# An antibody Fv against thiamine kinase, side chain by side chain

Let's begin with the surface our antibody covers on thiamine kinase from Enterobacteriaceae. It is mostly helical, with exposed aromatic and aliphatic side chains among charged ones. To one side, a short loop presents a tryptophan and a glutamate.

Here is the target: MLGDGDIALELAAVWVEDERQRRQLANAYAARARIDARLLWRQIRLWQPWVIMLKAGWFEYRWRQTGEQQFIRLADETWRQLR

And here is the starting Fv: VH: QVQLQESGPGLVKPSETLSLTCTVSGGSISNIDYSWGWIRQPPGKGLEWIGSIYSNGAASYNPSLKSRVTISVDTSKNQFSLKMNSMTAADTAVYYCARLAFVVVRGDGLRLSMLVAYWGQGTLVTVSS VL: QSALTQPPSVSGAPGQRVAISCTGSSAYYEPGDPVHWYQQLPRTAPKLLIYGNSKRPSGVPDRFSGSQSGTSASLVITGLQPEDEADYFCQSHNLKSDVHVFGTGTKVTVL

Folding the sequences together gives this model.
Amino acid sequence: MLGDGDIALELAAVWVEDERQRRQLANAYAARARIDARLLWRQIRLWQPWVIMLKAGWFEYRWRQTGEQQFIRLADETWRQLR
Amino acid sequence: QVQLQESGPGLVKPSETLSLTCTVSGGSISNIDYSWGWIRQPPGKGLEWIGSIYSNGAASYNPSLKSRVTISVDTSKNQFSLKMNSMTAADTAVYYCARLAFVVVRGDGLRLSMLVAYWGQGTLVTVSS
Amino acid sequence: QSALTQPPSVSGAPGQRVAISCTGSSAYYEPGDPVHWYQQLPRTAPKLLIYGNSKRPSGVPDRFSGSQSGTSASLVITGLQPEDEADYFCQSHNLKSDVHVFGTGTKVTVL
């Protein structure tokens, strides 16, 4: 289970249309690999805060570079996704 | 399924302003996970990114075009728009609207990037007297 | 120039392997920037083919693969099929400036 962190990160990082698609990909992988789909999904969700932090940090960087207040507001909105 | 549809004139006179609108259906333009972009392709040639905008008005532009380009968003109509001033024959191209999405890529560490997830059909704009 | 360099054309017979290079030559492309690839069938809009150097979206056949090394990325098509005849473009995103750069494009011809 602990050695599966790479696949959970890869699935958290995969581009998807919406989160239902990510869950479908995770379920398909879990079925093929014969691992617990609920546990895999929980591991994927543990990586999602890191993705949110990368995006928020990038919006803050853009705000510092441009001075445009819309970017710091995007950062704030992105930080709120952690809830 | 998200769909993007360009609308606007197919013919523009030299020195005039191009105005195009992209209508988004099957998804909300207000989704913070995406930005909305314009990309063009001269006939028989490659692709050039013009600029992109978030639903709150935050925008980025191709530095070579920035002085004459404005992108705007109207969330109440689920639309975003392009205005490009001072059109010349070199601006004749197919213009695409697009939805851009974030991806995290594993390399030396985690890297953030944006890709073009969906493209509109494209609309040919000819600049001619 | 603000374009990544690609060969203008490549060709192969059905079943063969072709490779398309994408090489940094833009002020907005840095070593290690992820590269994405798009397929444009004749008279259609481009569509996402490969992202993050090597990942395939749902529905893209596994005969398409990608890789990256330094300032160069590669798209490989194995088992070439007649329907693969199209234009292929790479793209990168410069995170610091939020600038997107496309490659010059490669026409793949199936003989």
């Amino acid at each position: 289970m602990l050695g599966d962190g790479d696949i959970a990160l890869e699935l958290a990082a995969v581009w998807v249309e919406d989160e239902r698609q990510r869950r479908q990909l995770a379920n398909a992988y879990a079925a093929r690999a014969r691992i617990d789909a609920r546990l895999l999904w929980r591991q994927i969700r543990l990586w999602q805060p890191w993705v949110i932090m990368l995006k928020a940090g990038w919006f803050e960087y853009r705000w510092r570079q441009t001075g445009e207040q819309q970017f710091i507001r995007l950062a704030d909105e992105t930080w709120r996704q952690l809830r | 399924q998200v769909q993007l549809q360009e609308s606007g004139p197919g013919l523009v006179k030299p020195s005039e302003t191009l105005s195009l609108t992209c209508t988004v259906s099957g998804g909300s333009i207000s989704n913070i996970d995406y930005s909305w972009g314009w990309i063009r392709q001269p006939p028989g040639k490659g692709l050039e990114w013009i600029g992109s905008i978030y639903s709150n008005g935050a925008a980025s532009y191709n530095p070579s075009l920035k002085s004459r380009v404005t992108i705007s968003v109207d969330t109440s109509k689920n639309q975003f728009s392009l205005k490009m001033n001072s059109m010349t024959a070199a601006d004749t191209a197919v213009y695409y609207c697009a939805r851009l999405a974030f991806v995290v890529v594993r390399g030396d560490g985690l890297r953030l990037s944006m890709l073009v997830a969906y493209w509109g059909q494209g609309t040919l704009v000819t600049v001619s007297s | 120039q603000s374009a990544l360099t690609q060969p203008p054309s490549v060709s192969g017979a059905p079943g063969q392997r072709v490779a398309i290079s994408c090489t940094g030559s833009s002020a907005y492309y840095e070593p290690g920037d992820p590269v994405h690839w798009y397929q444009q069938l004749p008279r259609t809009a481009p569509k996402l083919l490969i992202y993050g150097n090597s990942k395939r979206p749902s529905g893209v056949p596994d005969r398409f693969s990608g890789s990256q090394s330094g300032t160069s990325a590669s798209l490989v098509i194995t088992g070439l099929q007649p329907e693969d005849e199209a234009d292929y473009f790479c793209q990168s995103h410069n995170l610091k400036s939020d600038v997107h750069v496309f490659g010059t494009g490669t026409k793949v011809t199936v003989l």

The structures we discuss are predictions, and every change in binding is a computational model's assessment of them, with nothing measured. Numbering runs sequentially along each chain, without an antibody numbering scheme. I call binder residues heavy or light, and any residue without that label belongs to the target. Each trial makes substitutions in the best design so far, which I call the template.

## Heavy CDR3 and light CDR3

Our first trial is heavy F102A/Y118F, and predicted affinity stays about level. Heavy Phe102 lies against the target's Lys55, Trp58 and Phe59, and alanine gives up nearly all of that contact. Heavy Tyr118, on becoming phenylalanine, loses its hydrogen bond to Glu17 and most of its contact with Trp15.

Elsewhere, heavy Tyr34 settles against Trp15 and heavy Met114 against Trp58, which may offset the losses. We keep the starting design as the template.

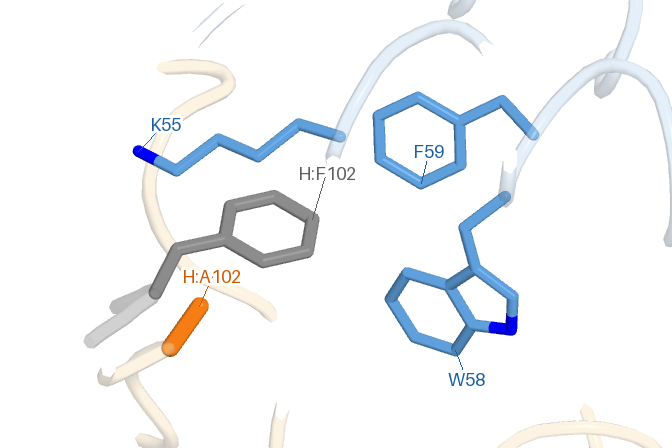
Heavy F102A beside target Lys55, Trp58 and Phe59, with the old side chain in gray, the new one in orange and target residues in blue. Throughout, dashed lines are the polar contacts of just the one model drawn; the text follows the consensus of the predictions, so the two can differ.

With light K96I/S97L, predicted affinity again hardly moves. Light Lys96 rests against Tyr61 and hydrogen bonds through its backbone to Arg62, whereas isoleucine only grazes them. Light position 97 stays marginal as either serine or leucine. Light Asp98 gains a salt bridge to Arg62, perhaps in compensation, but the new hydrophobic side chains find little to cover. Neither is kept.

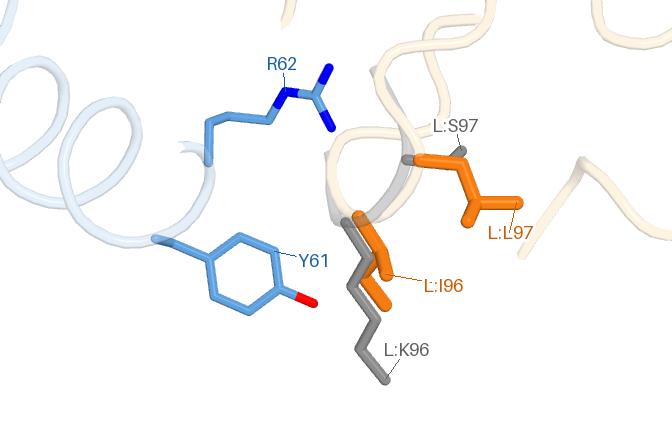
Light K96I/S97L with target Tyr61 and Arg62.

## The light framework, heavy CDR1 and heavy CDR2

Next comes heavy S60G/light Y51K, and predicted affinity rises. Glycine gives up the hydrogen bond from heavy Ser60 to Arg62. Light Tyr51 leans on Trp15 and bonds to its backbone, while the lysine replacing it forms a salt bridge with Glu10.

The surroundings rearrange too: heavy Asn31 and heavy Asp33 now meet Trp15, and heavy Arg99 loses its salt bridge to Glu17. The benefit could come from the new charge pair or from an adjustment that glycine permits, and this trial cannot separate them. Both substitutions enter the template.

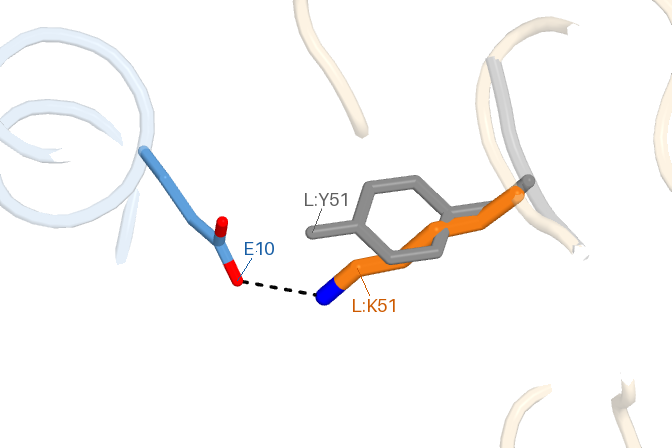
Light Y51K and target Glu10, with the old binder superimposed on the new pose.

Now take heavy D33V/N56D. Predicted affinity falls sharply. Valine at heavy 33 still touches Trp15 but cannot replace the aspartate's salt bridge to target Lys55. Heavy Asn56 hydrogen bonds to the backbone of Gln70, and aspartate, which lacks the amide donor, loses that bond. It gains a salt bridge to Arg73 but also sits near the negative Glu77.

Lost polar partners and charge repulsion plausibly outweigh the new pairing, though we cannot divide the cost between the substitutions. The template stands.

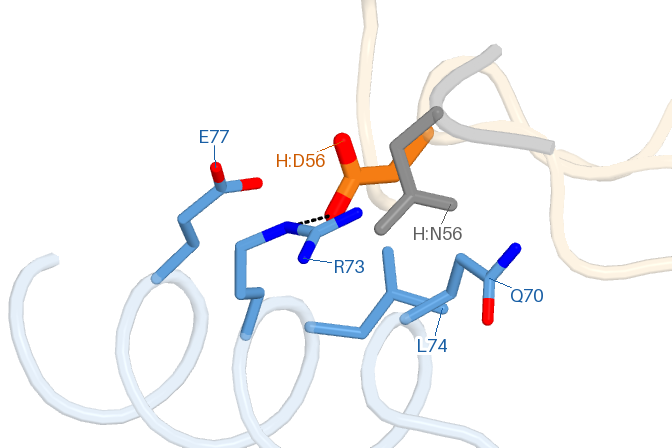
Heavy N56D among target Gln70, Arg73, Leu74 and Glu77.

When we make heavy Y34F alone, predicted affinity rises. In this template, heavy Tyr34 has no stable contact with the target, while phenylalanine sits against Trp15. Alongside it, heavy Asp33 gains hydrogen bonds to Trp15 and Gln81, and farther off heavy Met114 reaches Trp58.

Here we can credit a single substitution. Removing the hydroxyl probably lets the ring approach the tryptophan without having to accommodate a polar group. Heavy Phe34 is carried forward.

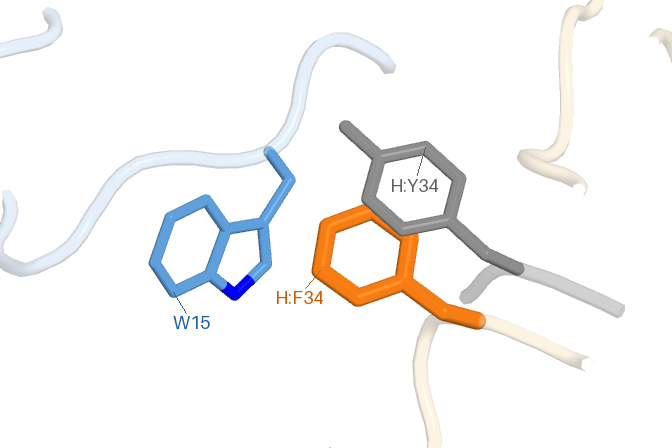
Heavy Y34F next to target Trp15.

## The helical face around Trp58

For heavy A58P/light D98N, predicted affinity is essentially unchanged. Proline covers Gln70 and Phe71 much as heavy Ala58 does. Asparagine at light 98 stays against Trp58 but loses the aspartate's contact with Arg62, salt bridge included. That charge pair therefore seems dispensable, unless gains such as heavy Ile32 meeting Thr78 mask its loss. We keep neither substitution.

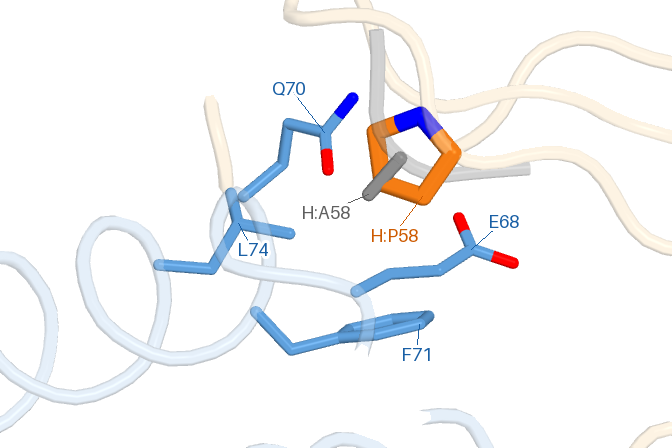
Heavy A58P with target Glu68, Gln70, Phe71 and Leu74.

We turn to heavy F102V, where predicted affinity falls. The phenylalanine ring spans target Lys55, Trp58 and Phe59, and valine just brushes the lysine.

Lost aromatic packing is the tempting explanation, but remember that alanine here left predicted affinity level. That trial had another template, a second substitution and new contacts elsewhere. So the ring may matter when nothing compensates for it, or valine's branched shape may fit poorly. Heavy Phe102 stays.

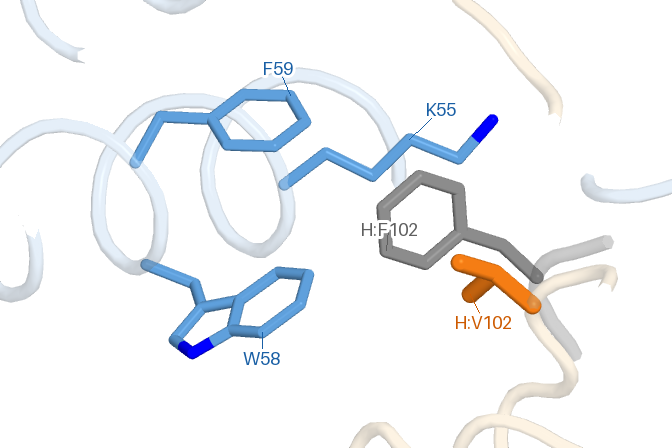
Heavy F102V with target Lys55, Trp58 and Phe59.

Under heavy R106E/L110W, predicted affinity also falls. Heavy Arg106 forms a salt bridge with Asp6 and lies along Trp47. Glutamate loses both interactions and brings its own negative charge close to Asp6. At heavy 110, tryptophan retains leucine's contacts with Trp47 and Leu54 and adds Trp50.

The charge reversal looks the likelier cause, although the bulky tryptophan could carry its own cost. The pair is set aside.

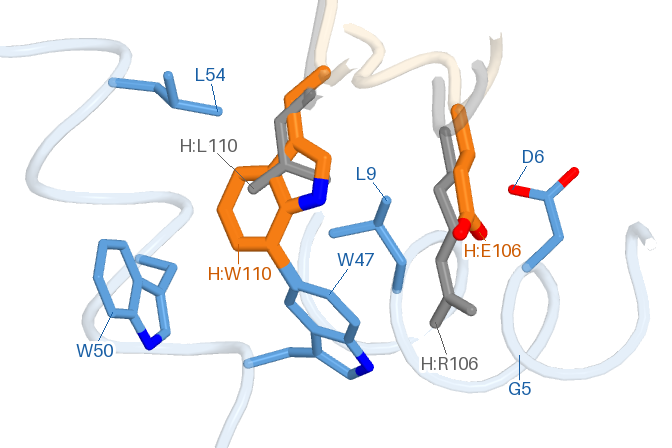
Heavy R106E/L110W with target residues including Asp6, Trp47, Trp50 and Leu54.

## The Glu10 side and the heavy chain loops

The next trial is light Y29I/K51Y, and predicted affinity rises. Light position 29 makes no lasting target contact as either residue. Light 51 returns to tyrosine, trading the lysine's salt bridge with Glu10 for a hydrogen bond to the same residue. Heavy Arg99 regains its salt bridge to Glu17, and Trp15 changes partners, leaving heavy Asn31 and heavy Asp33 for heavy Ala101 and heavy Val103.

Notice that both directions at light 51 have accompanied a predicted gain, each with another substitution, so we cannot rank lysine against tyrosine. Light Ile29 might act indirectly through loop shape, but its contacts offer no explanation. Both substitutions join the template.

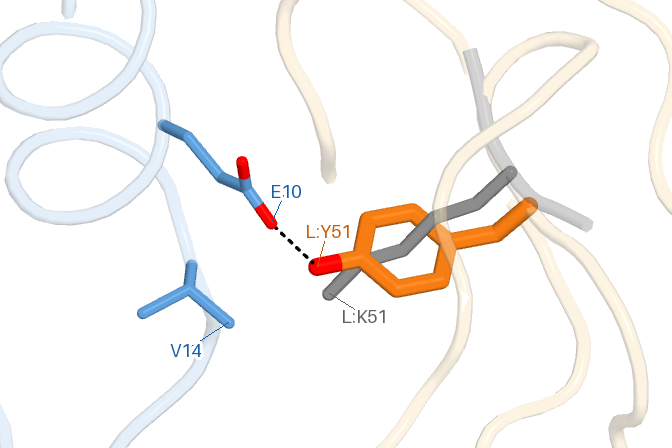
Light K51Y beside target Glu10 and Val14.

Heavy G57N leaves predicted affinity about where it is. Glycine and asparagine alike only skim Gln70, and no other contacts change. There seems to be room for a side chain here, with little for this one to engage. The template keeps glycine.

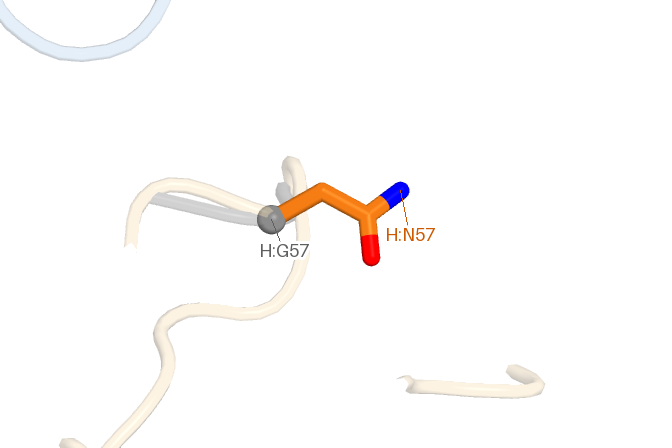
Heavy G57N, with no target residue near enough to be drawn.

With heavy D33F/A101G, predicted affinity falls. Heavy Asp33 pairs with target Lys55 and hydrogen bonds to Gln81. Phenylalanine replaces those bonds with broad contact across target Lys55, Phe59, Thr78 and Gln81. Meanwhile, glycine removes the methyl group that heavy Ala101 rests on Trp15.

A wider footprint apparently does not repay the lost polar bonds, the lost methyl group, or both. Glycine may also loosen the loop. Neither substitution goes forward.

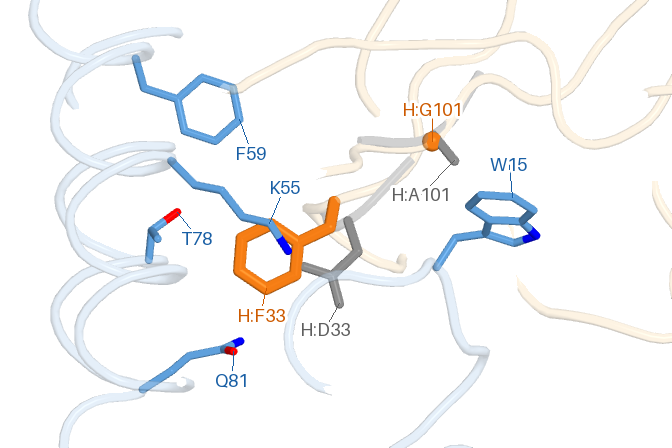
Heavy D33F/A101G with target Trp15, Lys55, Phe59, Thr78 and Gln81.

Now consider light K55D, for which predicted affinity falls steeply. Light Lys55 lies against Glu10, and aspartate holds no steady contact at all. The effects spread: heavy Phe34 leaves Trp15, heavy Arg106 leaves Trp47, and Leu9 exchanges partners within heavy CDR3.

The lysine has no salt bridge in this template, so a broken charge pair cannot be the explanation. More plausibly, a carboxylate is unwelcome near Glu10 and the binder shifts in response. We retain light Lys55.

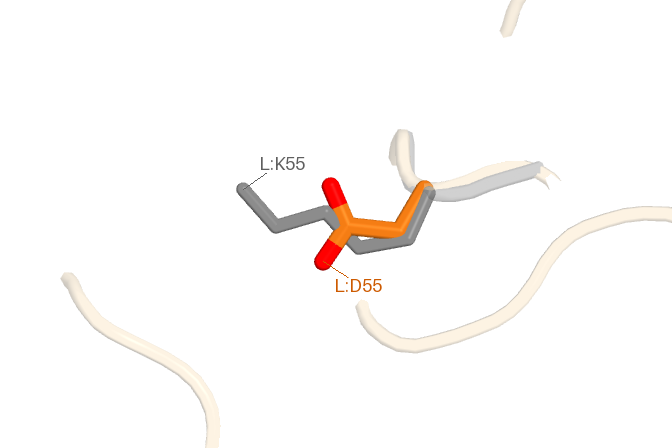
Light K55D, with the old binder overlaid on the new pose and no target residue close enough to show.

## The helix bearing Leu74 and the loop bearing Glu17

After heavy N56P/G57A, predicted affinity falls a long way. Heavy Asn56 bonds to the Gln70 backbone and nestles against Gln70 and Leu74, and proline loses all of this. Alanine at heavy 57, like glycine, scarcely reaches Gln70.

Since heavy 57 tolerates asparagine, suspicion rests mainly on the proline, which cannot donate a hydrogen bond and restricts the backbone. That reading fits the earlier aspartate, which loses the same bond, although neither replacement is tested alone. The template is unchanged.

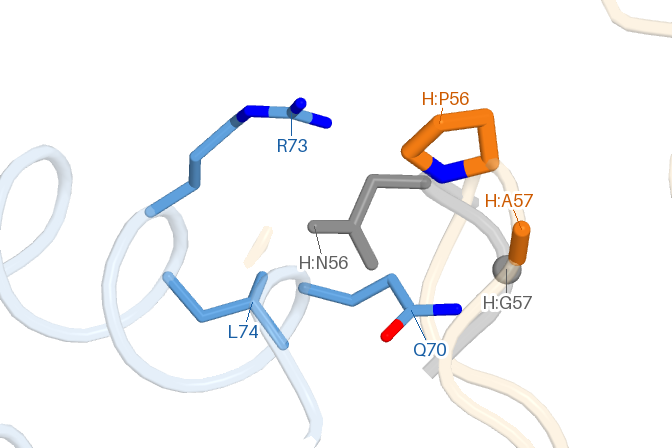
Heavy N56P/G57A with target Gln70, Arg73 and Leu74.

Heavy I32G makes no appreciable difference to predicted affinity. Isoleucine touches Leu74, Glu77 and Thr78, and glycine gives up those contacts with nothing gained elsewhere. The contacts do not explain this result, which reminds us that touching the target need not mean contributing much. Isoleucine remains in the template.

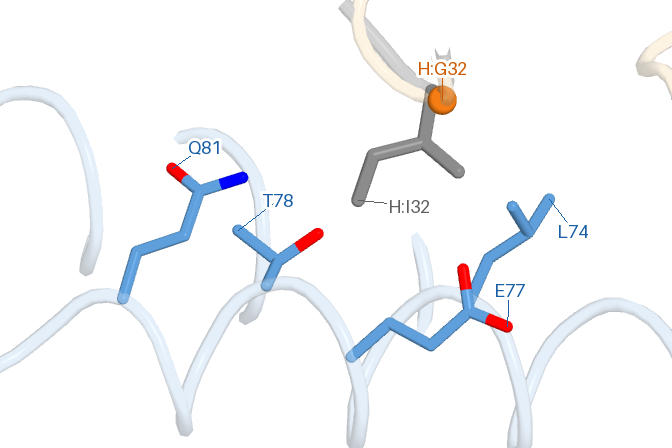
Heavy I32G with target Leu74, Glu77, Thr78 and Gln81.

With heavy N31S, predicted affinity holds steady. Heavy Asn31 hydrogen bonds to the backbone of Glu17, while serine finds no regular partner. Water may satisfy that backbone about as well as asparagine does. The substitution is not adopted.

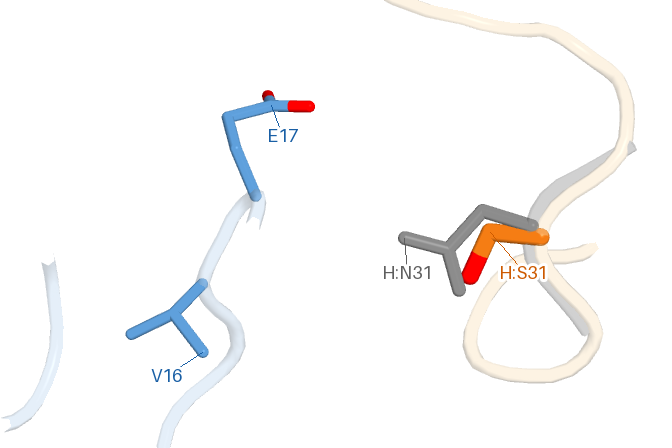
Heavy N31S near target Val16 and Glu17.

## The interface as a whole

The best design is the template that emerges from light Y29I/K51Y. It differs from the start by heavy Y34F/S60G and light Y29I, with light 51 back at its original tyrosine. Its predicted affinity is far above that of the starting design, and its interface is modelled with confidence.

Here is its sequence: VH: QVQLQESGPGLVKPSETLSLTCTVSGGSISNIDFSWGWIRQPPGKGLEWIGSIYSNGAAGYNPSLKSRVTISVDTSKNQFSLKMNSMTAADTAVYYCARLAFVVVRGDGLRLSMLVAYWGQGTLVTVSS VL: QSALTQPPSVSGAPGQRVAISCTGSSAYIEPGDPVHWYQQLPRTAPKLLIYGNSKRPSGVPDRFSGSQSGTSASLVITGLQPEDEADYFCQSHNLKSDVHVFGTGTKVTVL

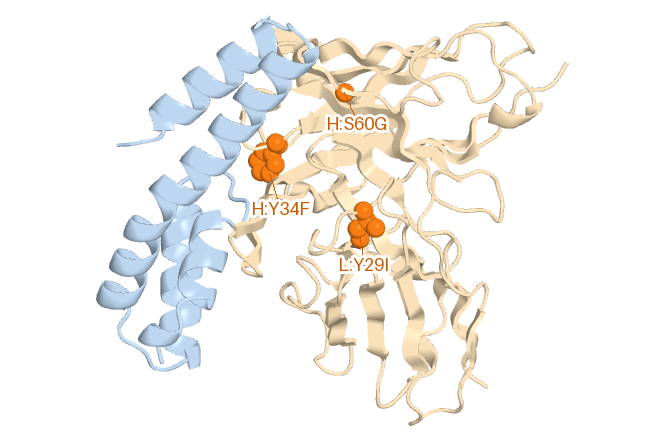
The whole final complex, with the target in pale blue, the binder in pale orange and side chains that differ from the start as orange spheres.

So what does this target want? The predictions favor nonpolar cover for Trp15 and Trp58. At Trp15, the clearest evidence is for phenylalanine over tyrosine at heavy 34, with heavy Ala101 and heavy Val103 also lining the site. Across target Lys55, Trp58 and Phe59, they favor phenylalanine over valine at heavy 102, though alanine is tolerated in one paired trial.

Around those patches, they favor matched polar partners, most directly lysine over aspartate at light 55 near Glu10. Paired trials also point, less certainly, to asparagine at heavy 56 for the Gln70 backbone, aspartate at heavy 33 for target Lys55 and Gln81, and arginine at heavy 106 for Asp6. Heavy Gly60 and light Ile29 belong to improved designs, but their individual contributions are unknown.

There appears to be latitude at heavy 31, 32, 57 and 58 and at light 96 to 98, at least for the substitutions tried. The predictions argue against placing acidic side chains near Asp6, Glu10 or Glu77, against proline at heavy 56, and against trading the polar bonds of heavy Asp33 for hydrophobic bulk.